Q: What surface of the target does the binder cover?

A: The target is a phycobilisome protein from Cyanobacteriota, and the site is a mostly helical face where aromatic and aliphatic side chains lie among charged and polar ones. All structures and outcomes here are computed predictions, untested by experiment.

Q: The target sequence is: MSVTSYELDREVFTLLNAGANSLGDWQGAASGISDYVASWGMERFWAMSRSSVLLGGGVPNAAGGSDEQRRYFAWGVARVVLCKIVGSHLNIKAEMTTEQFQERFRNLNFNQQVLLTDLLIEISDTIQFWTMRIKDAKDSKLPV

The starting minibinder, of 63 residues, is: SELVALFLEGFTALLKDNVGPNPNEEEFEKIFNSVIEAFKERGFELTDEDIEEARKILKKQFL

In silico complex, binder last:
């Protein structure tokens, strides 16, 4: 039970620890995934998401990045975590192009599509929680 | 335990983002307490034994 309930947190921490960026400034960037997917669907979310691993570009410096750049990279983190958890089971990969993802997603059955969407929302909430705690620690800890 | 292992990973993430690899004792304790509070807020049940195990390991690693 508790091992399963920690899986998202562990995968989020793994990615946060692998990054060189100040992730405390990403708290707001993961927000809105739920509303976006509800309005535009998973396929468009995939098109709008970015990841430094997938795009070959650097993750924006949190202090200097635009809201859109931070959103792209935070949504890319969510996409990578999603694929780490269910990628082999559903045969999806974080580096898939939008067209590749569209084809794979449309061939999933309804329950699999719901699972993927619901899991993405949980991942977004988990990223927001931990990045908020990083931001709060920074704000309270470092007067210098 | 699995929870202690998760705690160690969380501490490392917050430390790296806030201070870097070489905290002084004050910085260490603030980050350490922040992780305790985050785990409580998340609903993870840390025992006193878990906390002291994590503290021992992390002090050896970073201080």
């Amino acid at each position: 039970m508790s091992v399963t309930s920690y899986e998202l947190d562990r995968e989020v921490f793994t990615l946060l620890n692998a990054g060189a960026n100040s992730l405390g400034d990403w708290q707001g960037a993961a927000s809105g995934i739920s509303d976006y997917v509800a309005s535009w669907g998973m396929e468009r979310f995939w098109a709008m998401s970015r990841s430094s691993v997938l795009l070959g570009g650097g993750v924006p410096n949190a202090a200097g990045g635009s809201d859109e750049q931070r959103r792209y990279f935070a949504w890319g983190v969510a996409r990578v975590v999603l694929c780490k958890i269910v990628g082999s089971h559903l045969n999806i990969k974080a580096e898939m192009t939008t067209e590749q993802f569209q084809e794979r997603f449309r061939n999933l059955n309804f329950n699999q599509q719901v699972l993927l969407t619901d899991l993405l929302i949980e991942i977004s909430d988990t990223i927001q929680f931990w990045t908020m705690r990083i931001k709060d620690a920074k704000d309270s800890k470092l007067p210098v | 335990s699995e929870l202690v292992a998760l705690f160690l990973e969380g501490f490392t993430a917050l430390l790296k983002d806030n201070v870097g690899p070489n905290p002084n004792e004050e910085e260490f304790e603030k980050i350490f307490n922040s992780v305790i509070e985050a785990f409580k807020e998340r609903g993870f049940e840390l025992t006193d034994e878990d906390i002291e195990e994590a503290r021992k390991i992390l002090k050896k690693q970073f201080l």

Is Leu3Glu/Ala13Ile, in the binder's first helix, positive, negative or null for affinity?

A: Null, most likely, by prediction, so the start remains the incumbent. The start has no reliable placement on the target to compare against. In the variant, Glu3 hydrogen-bonds to and rests against target Tyr6, while Ile13 meets target Phe13, Asn17 and Ile134, but these contacts bring no clear gain.

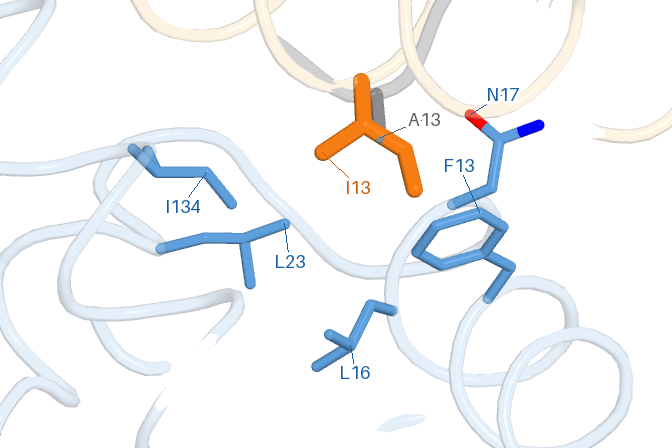
Ala13Ile, with the old side chain in gray, the new one in orange, and target Phe13, Leu16, Asn17 and Ile134 in blue. These views use one predicted model apiece and draw its polar contacts as dashes; some don't hold up in repeat predictions, and the text doesn't count them.

Q: Would Asp17Glu/Asn18His tighten or loosen the grip on the target?

A: Neither, the predictions suggest, and the incumbent stays. Lengthening an acid and exchanging an amide for an imidazole in the first helix leaves the binder's placement uncertain.

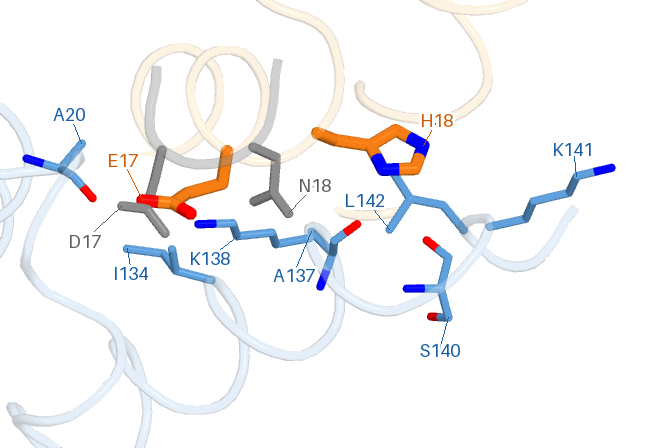
Asp17Glu/Asn18His, with target Ile134, Ala137 and Lys138.

Q: How does Arg42Pro alter the way the binder recognises the target?

A: Predicted recognition worsens. Neither design docks convincingly, so contacts cannot explain it, though proline lacks a backbone amide hydrogen and may disturb the binder's second helix.

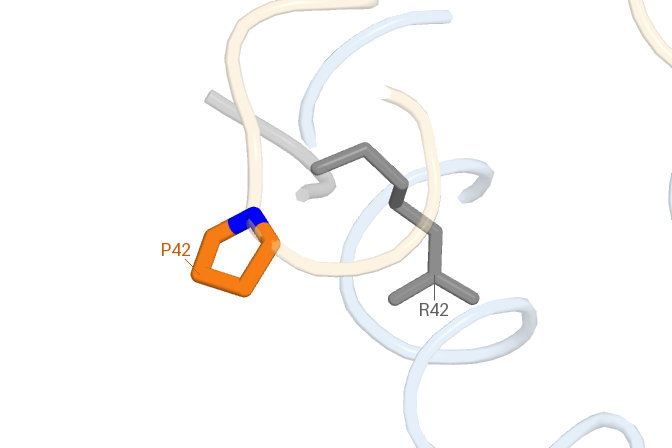
Arg42Pro, with the old binder laid onto the new pose and no target residue close enough to draw.

Q: Is binding diminished in the Ala13Gln variant?

A: Yes, predicted binding is diminished, and no dependable pose emerges. Isoleucine is tolerated at this first-helix position alongside Leu3Glu, so glutamine's polarity may matter more than its size.

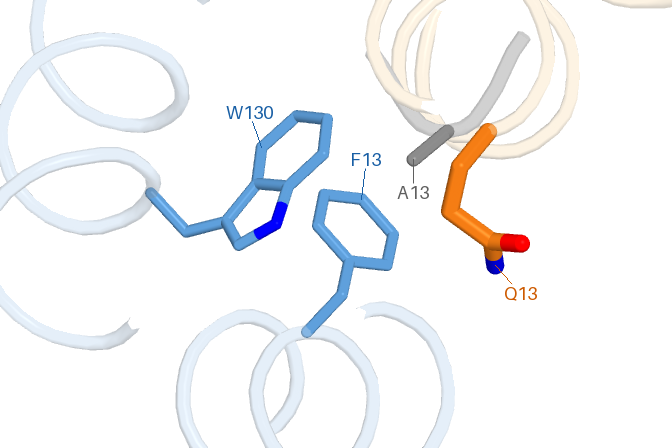
Ala13Gln, with the old binder laid onto the new pose, beside target Phe13 and Trp130.

Q: What verdict would you give Glu9Thr?

A: Unfavourable; computed binding goes down. Threonine removes a charge from the first helix and generally suits helices less well than glutamate, but without a settled pose either explanation is tentative.

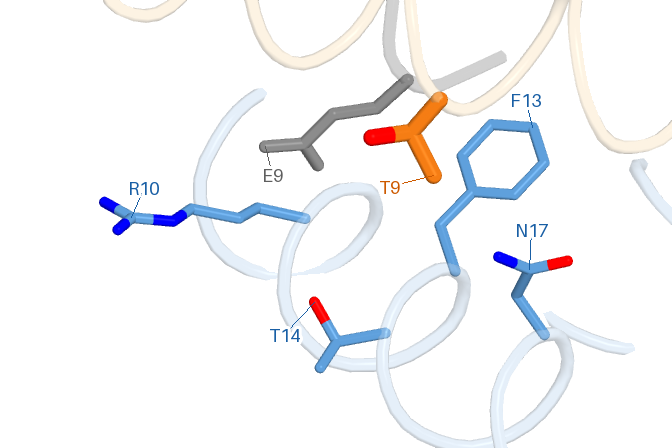
Glu9Thr, with target Arg10, Phe13, Thr14 and Asn17.

Q: How would you rate Leu6Tyr for affinity?

A: Negative, most likely, according to the predictions, so the start is still the incumbent. A large ring may fit this first-helix position less well than leucine, though the placement is too uncertain to tell.

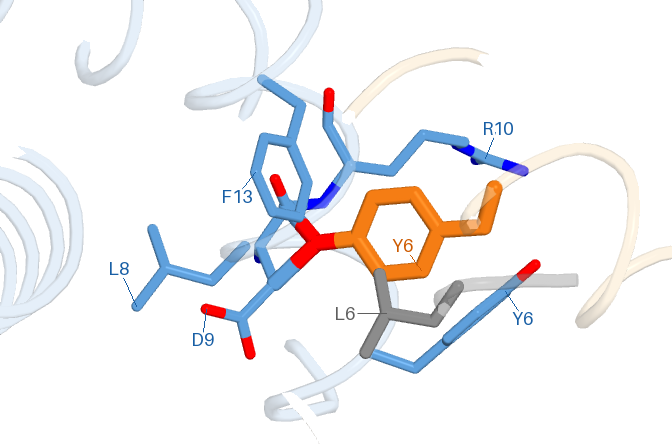
Leu6Tyr, with target Tyr6, Asp9, Arg10 and Phe13.

Q: Would Phe44Tyr tighten or loosen the grip?

A: Tighten it, by a large predicted margin, and this variant becomes the incumbent. The previously unsettled binder now takes a defined position. Its Tyr44, in a loop, hydrogen-bonds to target Asp9 and the backbone of target Tyr6. The substitution adds only a hydroxyl, which suggests that these directional bonds help fix the binder in place.

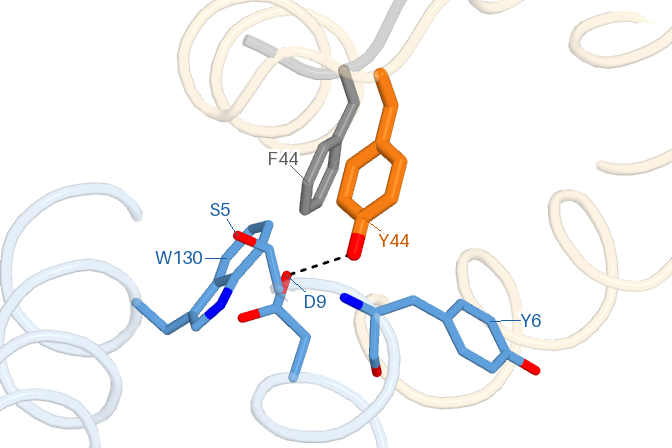
Phe44Tyr, with target Ser5, Tyr6, Asp9 and Trp130.

Q: What does Asn18Ile/Phe62Tyr do to recognition?

A: Modelled recognition improves, and both substitutions are carried forward. In the first helix, Asn18 lies against target Lys138, whereas Ile18 meets target Ile134 and Ala137, nonpolar partners suited to its side chain. Binder position 62, in the third helix, makes no lasting target contact with either ring. Ile18 is therefore the more plausible contributor, but this trial does not separate the two.

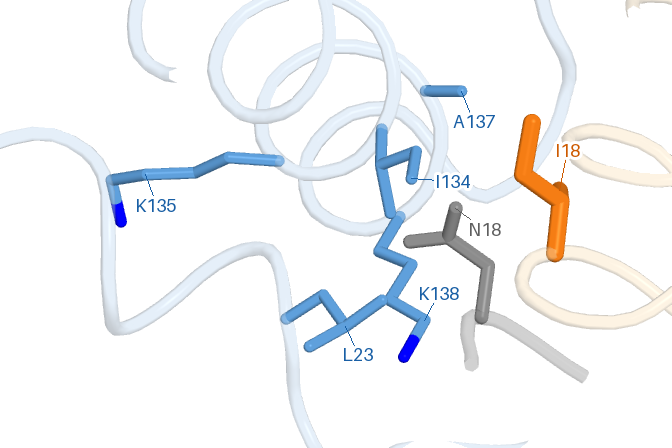
Asn18Ile, with target Ile134, Ala137 and Lys138.

Q: Does Arg42Ser diminish binding?

A: Yes, predicted binding is greatly diminished. In the incumbent, Arg42 reaches from the second helix to form a salt bridge with target Asp9, hydrogen-bond to target Thr126 and lie against target Phe129 and Trp130. With serine the defined pose disappears, probably because a short, neutral side chain cannot do those jobs.

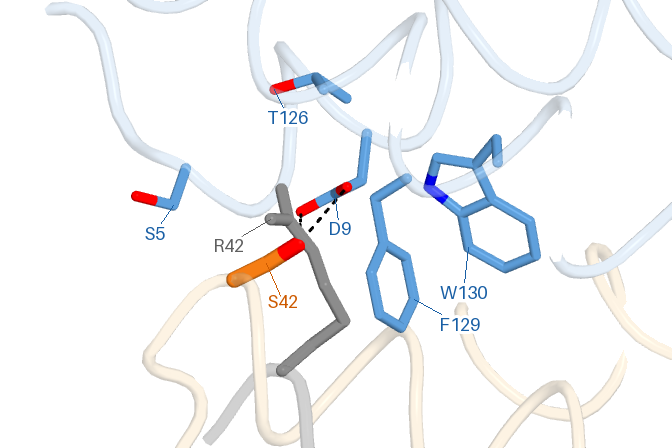
Arg42Ser, with target Asp9, Thr126, Phe129 and Trp130.

Q: What is the verdict on Asp17Glu alone?

A: Favourable; predicted binding goes up, giving a new incumbent. Asp17, in the first helix, touches target Ile134 and makes a salt bridge and a backbone hydrogen bond with target Lys138. Glu17 gives up those bonds and rests against target Leu16 and Ile134, while binder Tyr44 gains contact with target Ser5.

The extra methylene may help it reach nonpolar surface. The same substitution brings no gain when paired with Asn18His in the starting design, so its value seems to depend on its neighbour or on an established pose.

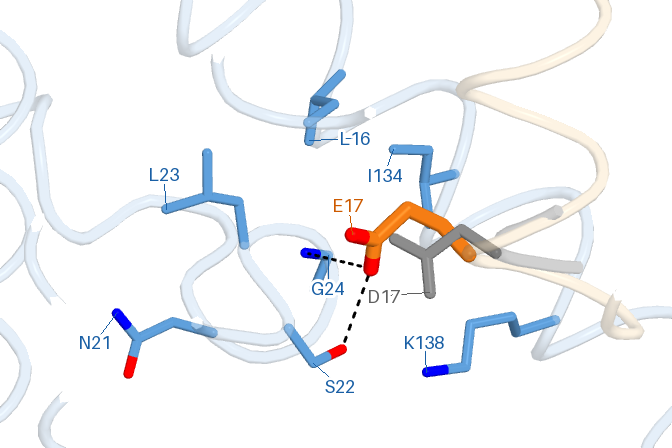
Asp17Glu, with target Leu16, Ile134 and Lys138.

Q: Is Leu6Ile/Glu9Pro positive, negative or null for affinity?

A: Strongly negative in the predictions, and the binder loses its clear placement. In the incumbent, Leu6 nestles among target Tyr6, Asp9, Arg10 and Phe13, while Glu9 touches target Phe13 and has a backbone hydrogen bond with target Asn17. Proline may distort the first helix, and isoleucine's branching near the backbone may fit poorly, but neither effect is isolated.

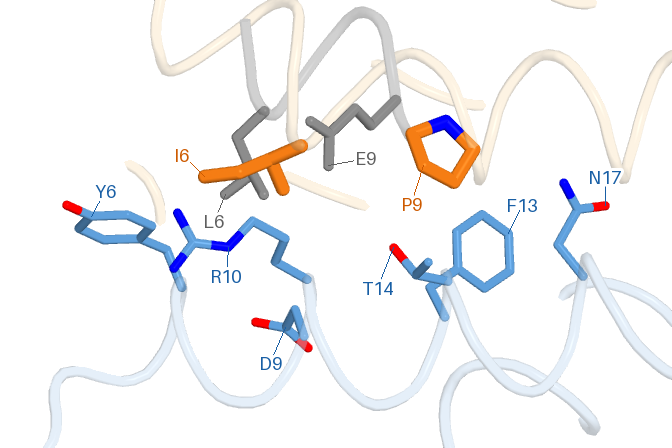
Leu6Ile/Glu9Pro, with target Tyr6, Asp9, Arg10, Phe13 and Asn17.

Q: Would Val19Asp make the grip tighter or looser?

A: Looser, as modelled. Neither side chain at this first-helix position keeps contact with the target, so the effect appears indirect. Binder Ile18 loses target Ile134 and Ala137, and binder Leu14 trades target Trp130 for Ala137. New contacts from binder Thr12 to target Asn17 and binder Arg42 to target Asp9 apparently do not compensate. Aspartate may shift how the helix sits.

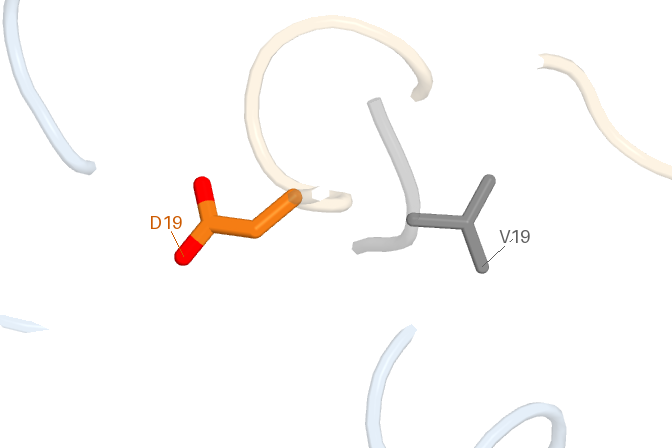
Val19Asp, with the old binder laid onto the new pose and no target residue near enough to draw.

Q: How does Leu6Met alter recognition?

A: Computed recognition worsens. Methionine touches the same target residues as leucine, namely Tyr6, Asp9, Arg10 and Phe13, although binder Tyr44 no longer rests against target Ser5. The local contacts do not explain the decline. Taken with the tyrosine and isoleucine trials, it suggests that leucine's particular shape suits this spot.

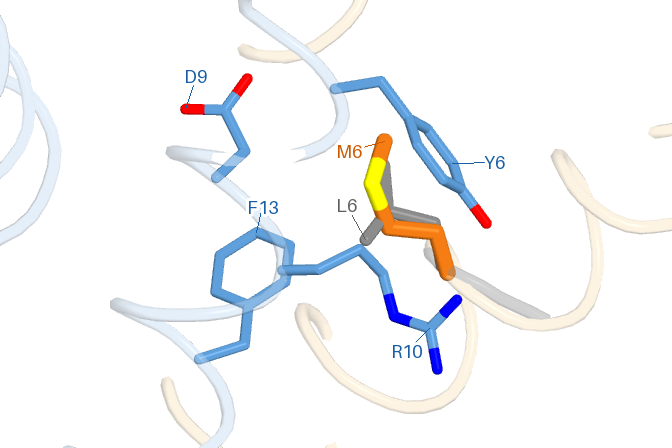
Leu6Met, with target Tyr6, Asp9, Arg10 and Phe13.

Q: Is binding diminished with Ile18Tyr/Ser34Tyr?

A: No, it is predicted to be about the same, and the incumbent stays. Ile18 touches target Ile134, Ala137 and Lys138, whereas Tyr18 meets target Ala137 and Leu142. In the second helix, Ser34 only grazes target Arg133, while Tyr34 lies against target Arg133, Leu142 and Pro143 and hydrogen-bonds to target Asp136.

Elsewhere, binder Lys16 gains hydrogen bonds to the target backbone at Leu16 and Gly19, and binder Ile31 reaches target Leu142. However, binder Leu14, Ala38 and Tyr44 lose their packing against target Trp130, Phe129 and Ser5, respectively. The gains and losses plausibly cancel.

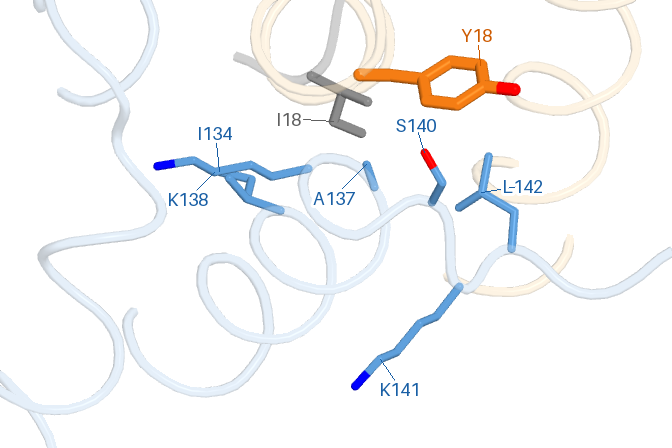
Ile18Tyr, with target Ile134, Ala137, Lys138 and Leu142.

Q: What verdict does Arg42Phe receive?

A: Unfavourable; expected binding falls sharply, and the pose becomes uncertain. Phenylalanine could in principle pack against target Phe129 and Trp130, but it cannot replace arginine's salt bridge to target Asp9 or hydrogen bond to target Thr126. With serine and proline also faring worse, the position appears to need both reach and polar bonding.

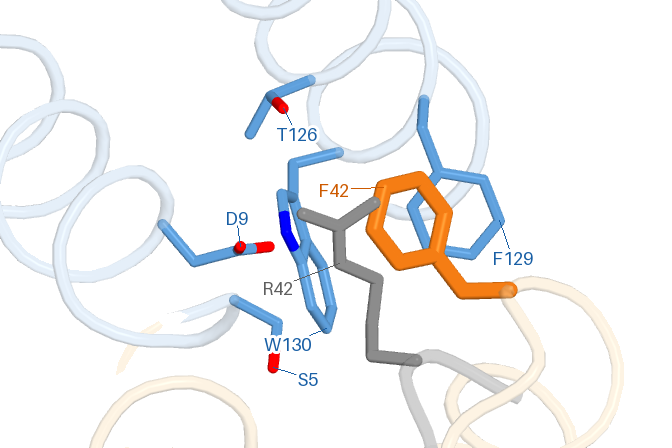
Arg42Phe, with target Asp9, Thr126, Phe129 and Trp130.

Q: How would you rate Gly10Arg for affinity?

A: Negative, by a large predicted margin. Gly10, in the first helix, just brushes target Phe13, and with arginine the binder has no dependable placement. Glycine's light contact may reflect a close approach that leaves no room for a long, charged side chain.

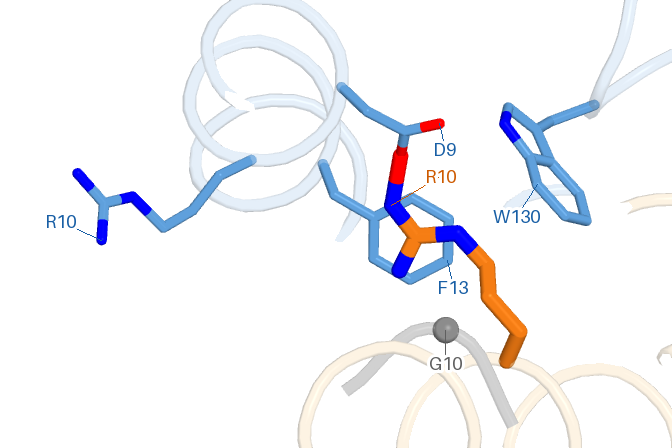
Gly10Arg, with target Asp9, Arg10, Phe13 and Trp130.

Q: Which design ranks best overall?

A: The incumbent carrying Asp17Glu/Asn18Ile/Phe44Tyr/Phe62Tyr, which is predicted to bind far better than the start and has a confidently modelled interface.

Its sequence is: SELVALFLEGFTALLKEIVGPNPNEEEFEKIFNSVIEAFKERGYELTDEDIEEARKILKKQYL

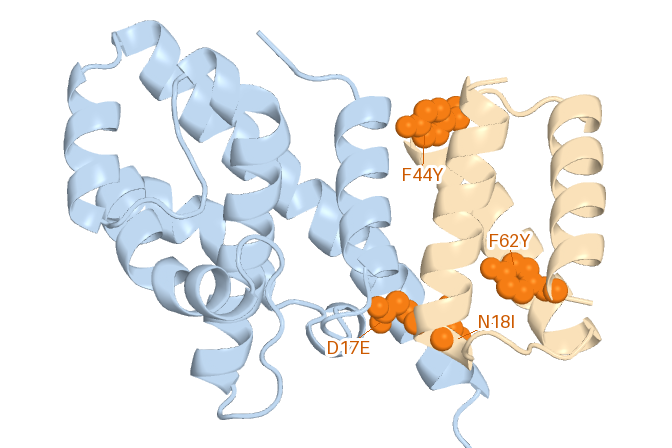
The whole final complex, with the target in pale blue, the binder in pale orange and the side chains that differ from the start as orange spheres.

Q: What does this target want from a binder?

A: The predictions favour two polar anchors around target Asp9. Arginine at binder position 42 pairs with that acid, bonds to target Thr126 and lies against target Phe129 and Trp130. Tyrosine at binder position 44 hydrogen-bonds to the same acid and to the target backbone at Ser5 and Tyr6.

Along the binder's first helix, they favour leucine at position 6 and glycine at 10 near target Phe13, glutamate at 17 against target Leu16 and Ile134, and probably a hydrophobic residue such as isoleucine at 18 beside target Ala137. Binder Ala13, Leu14, Ala38 and Phe39 add nonpolar contact around the target's aromatic residues, and binder Glu41 pairs with target Arg133, though of these only position 13 is varied.

The predictions argue against proline in the contacting helices, bulk at binder position 10, glutamine at 13, aspartate at 19, and replacing binder Leu6 or Arg42. They also show no clear reward for widening the interface when existing packing is lost in exchange.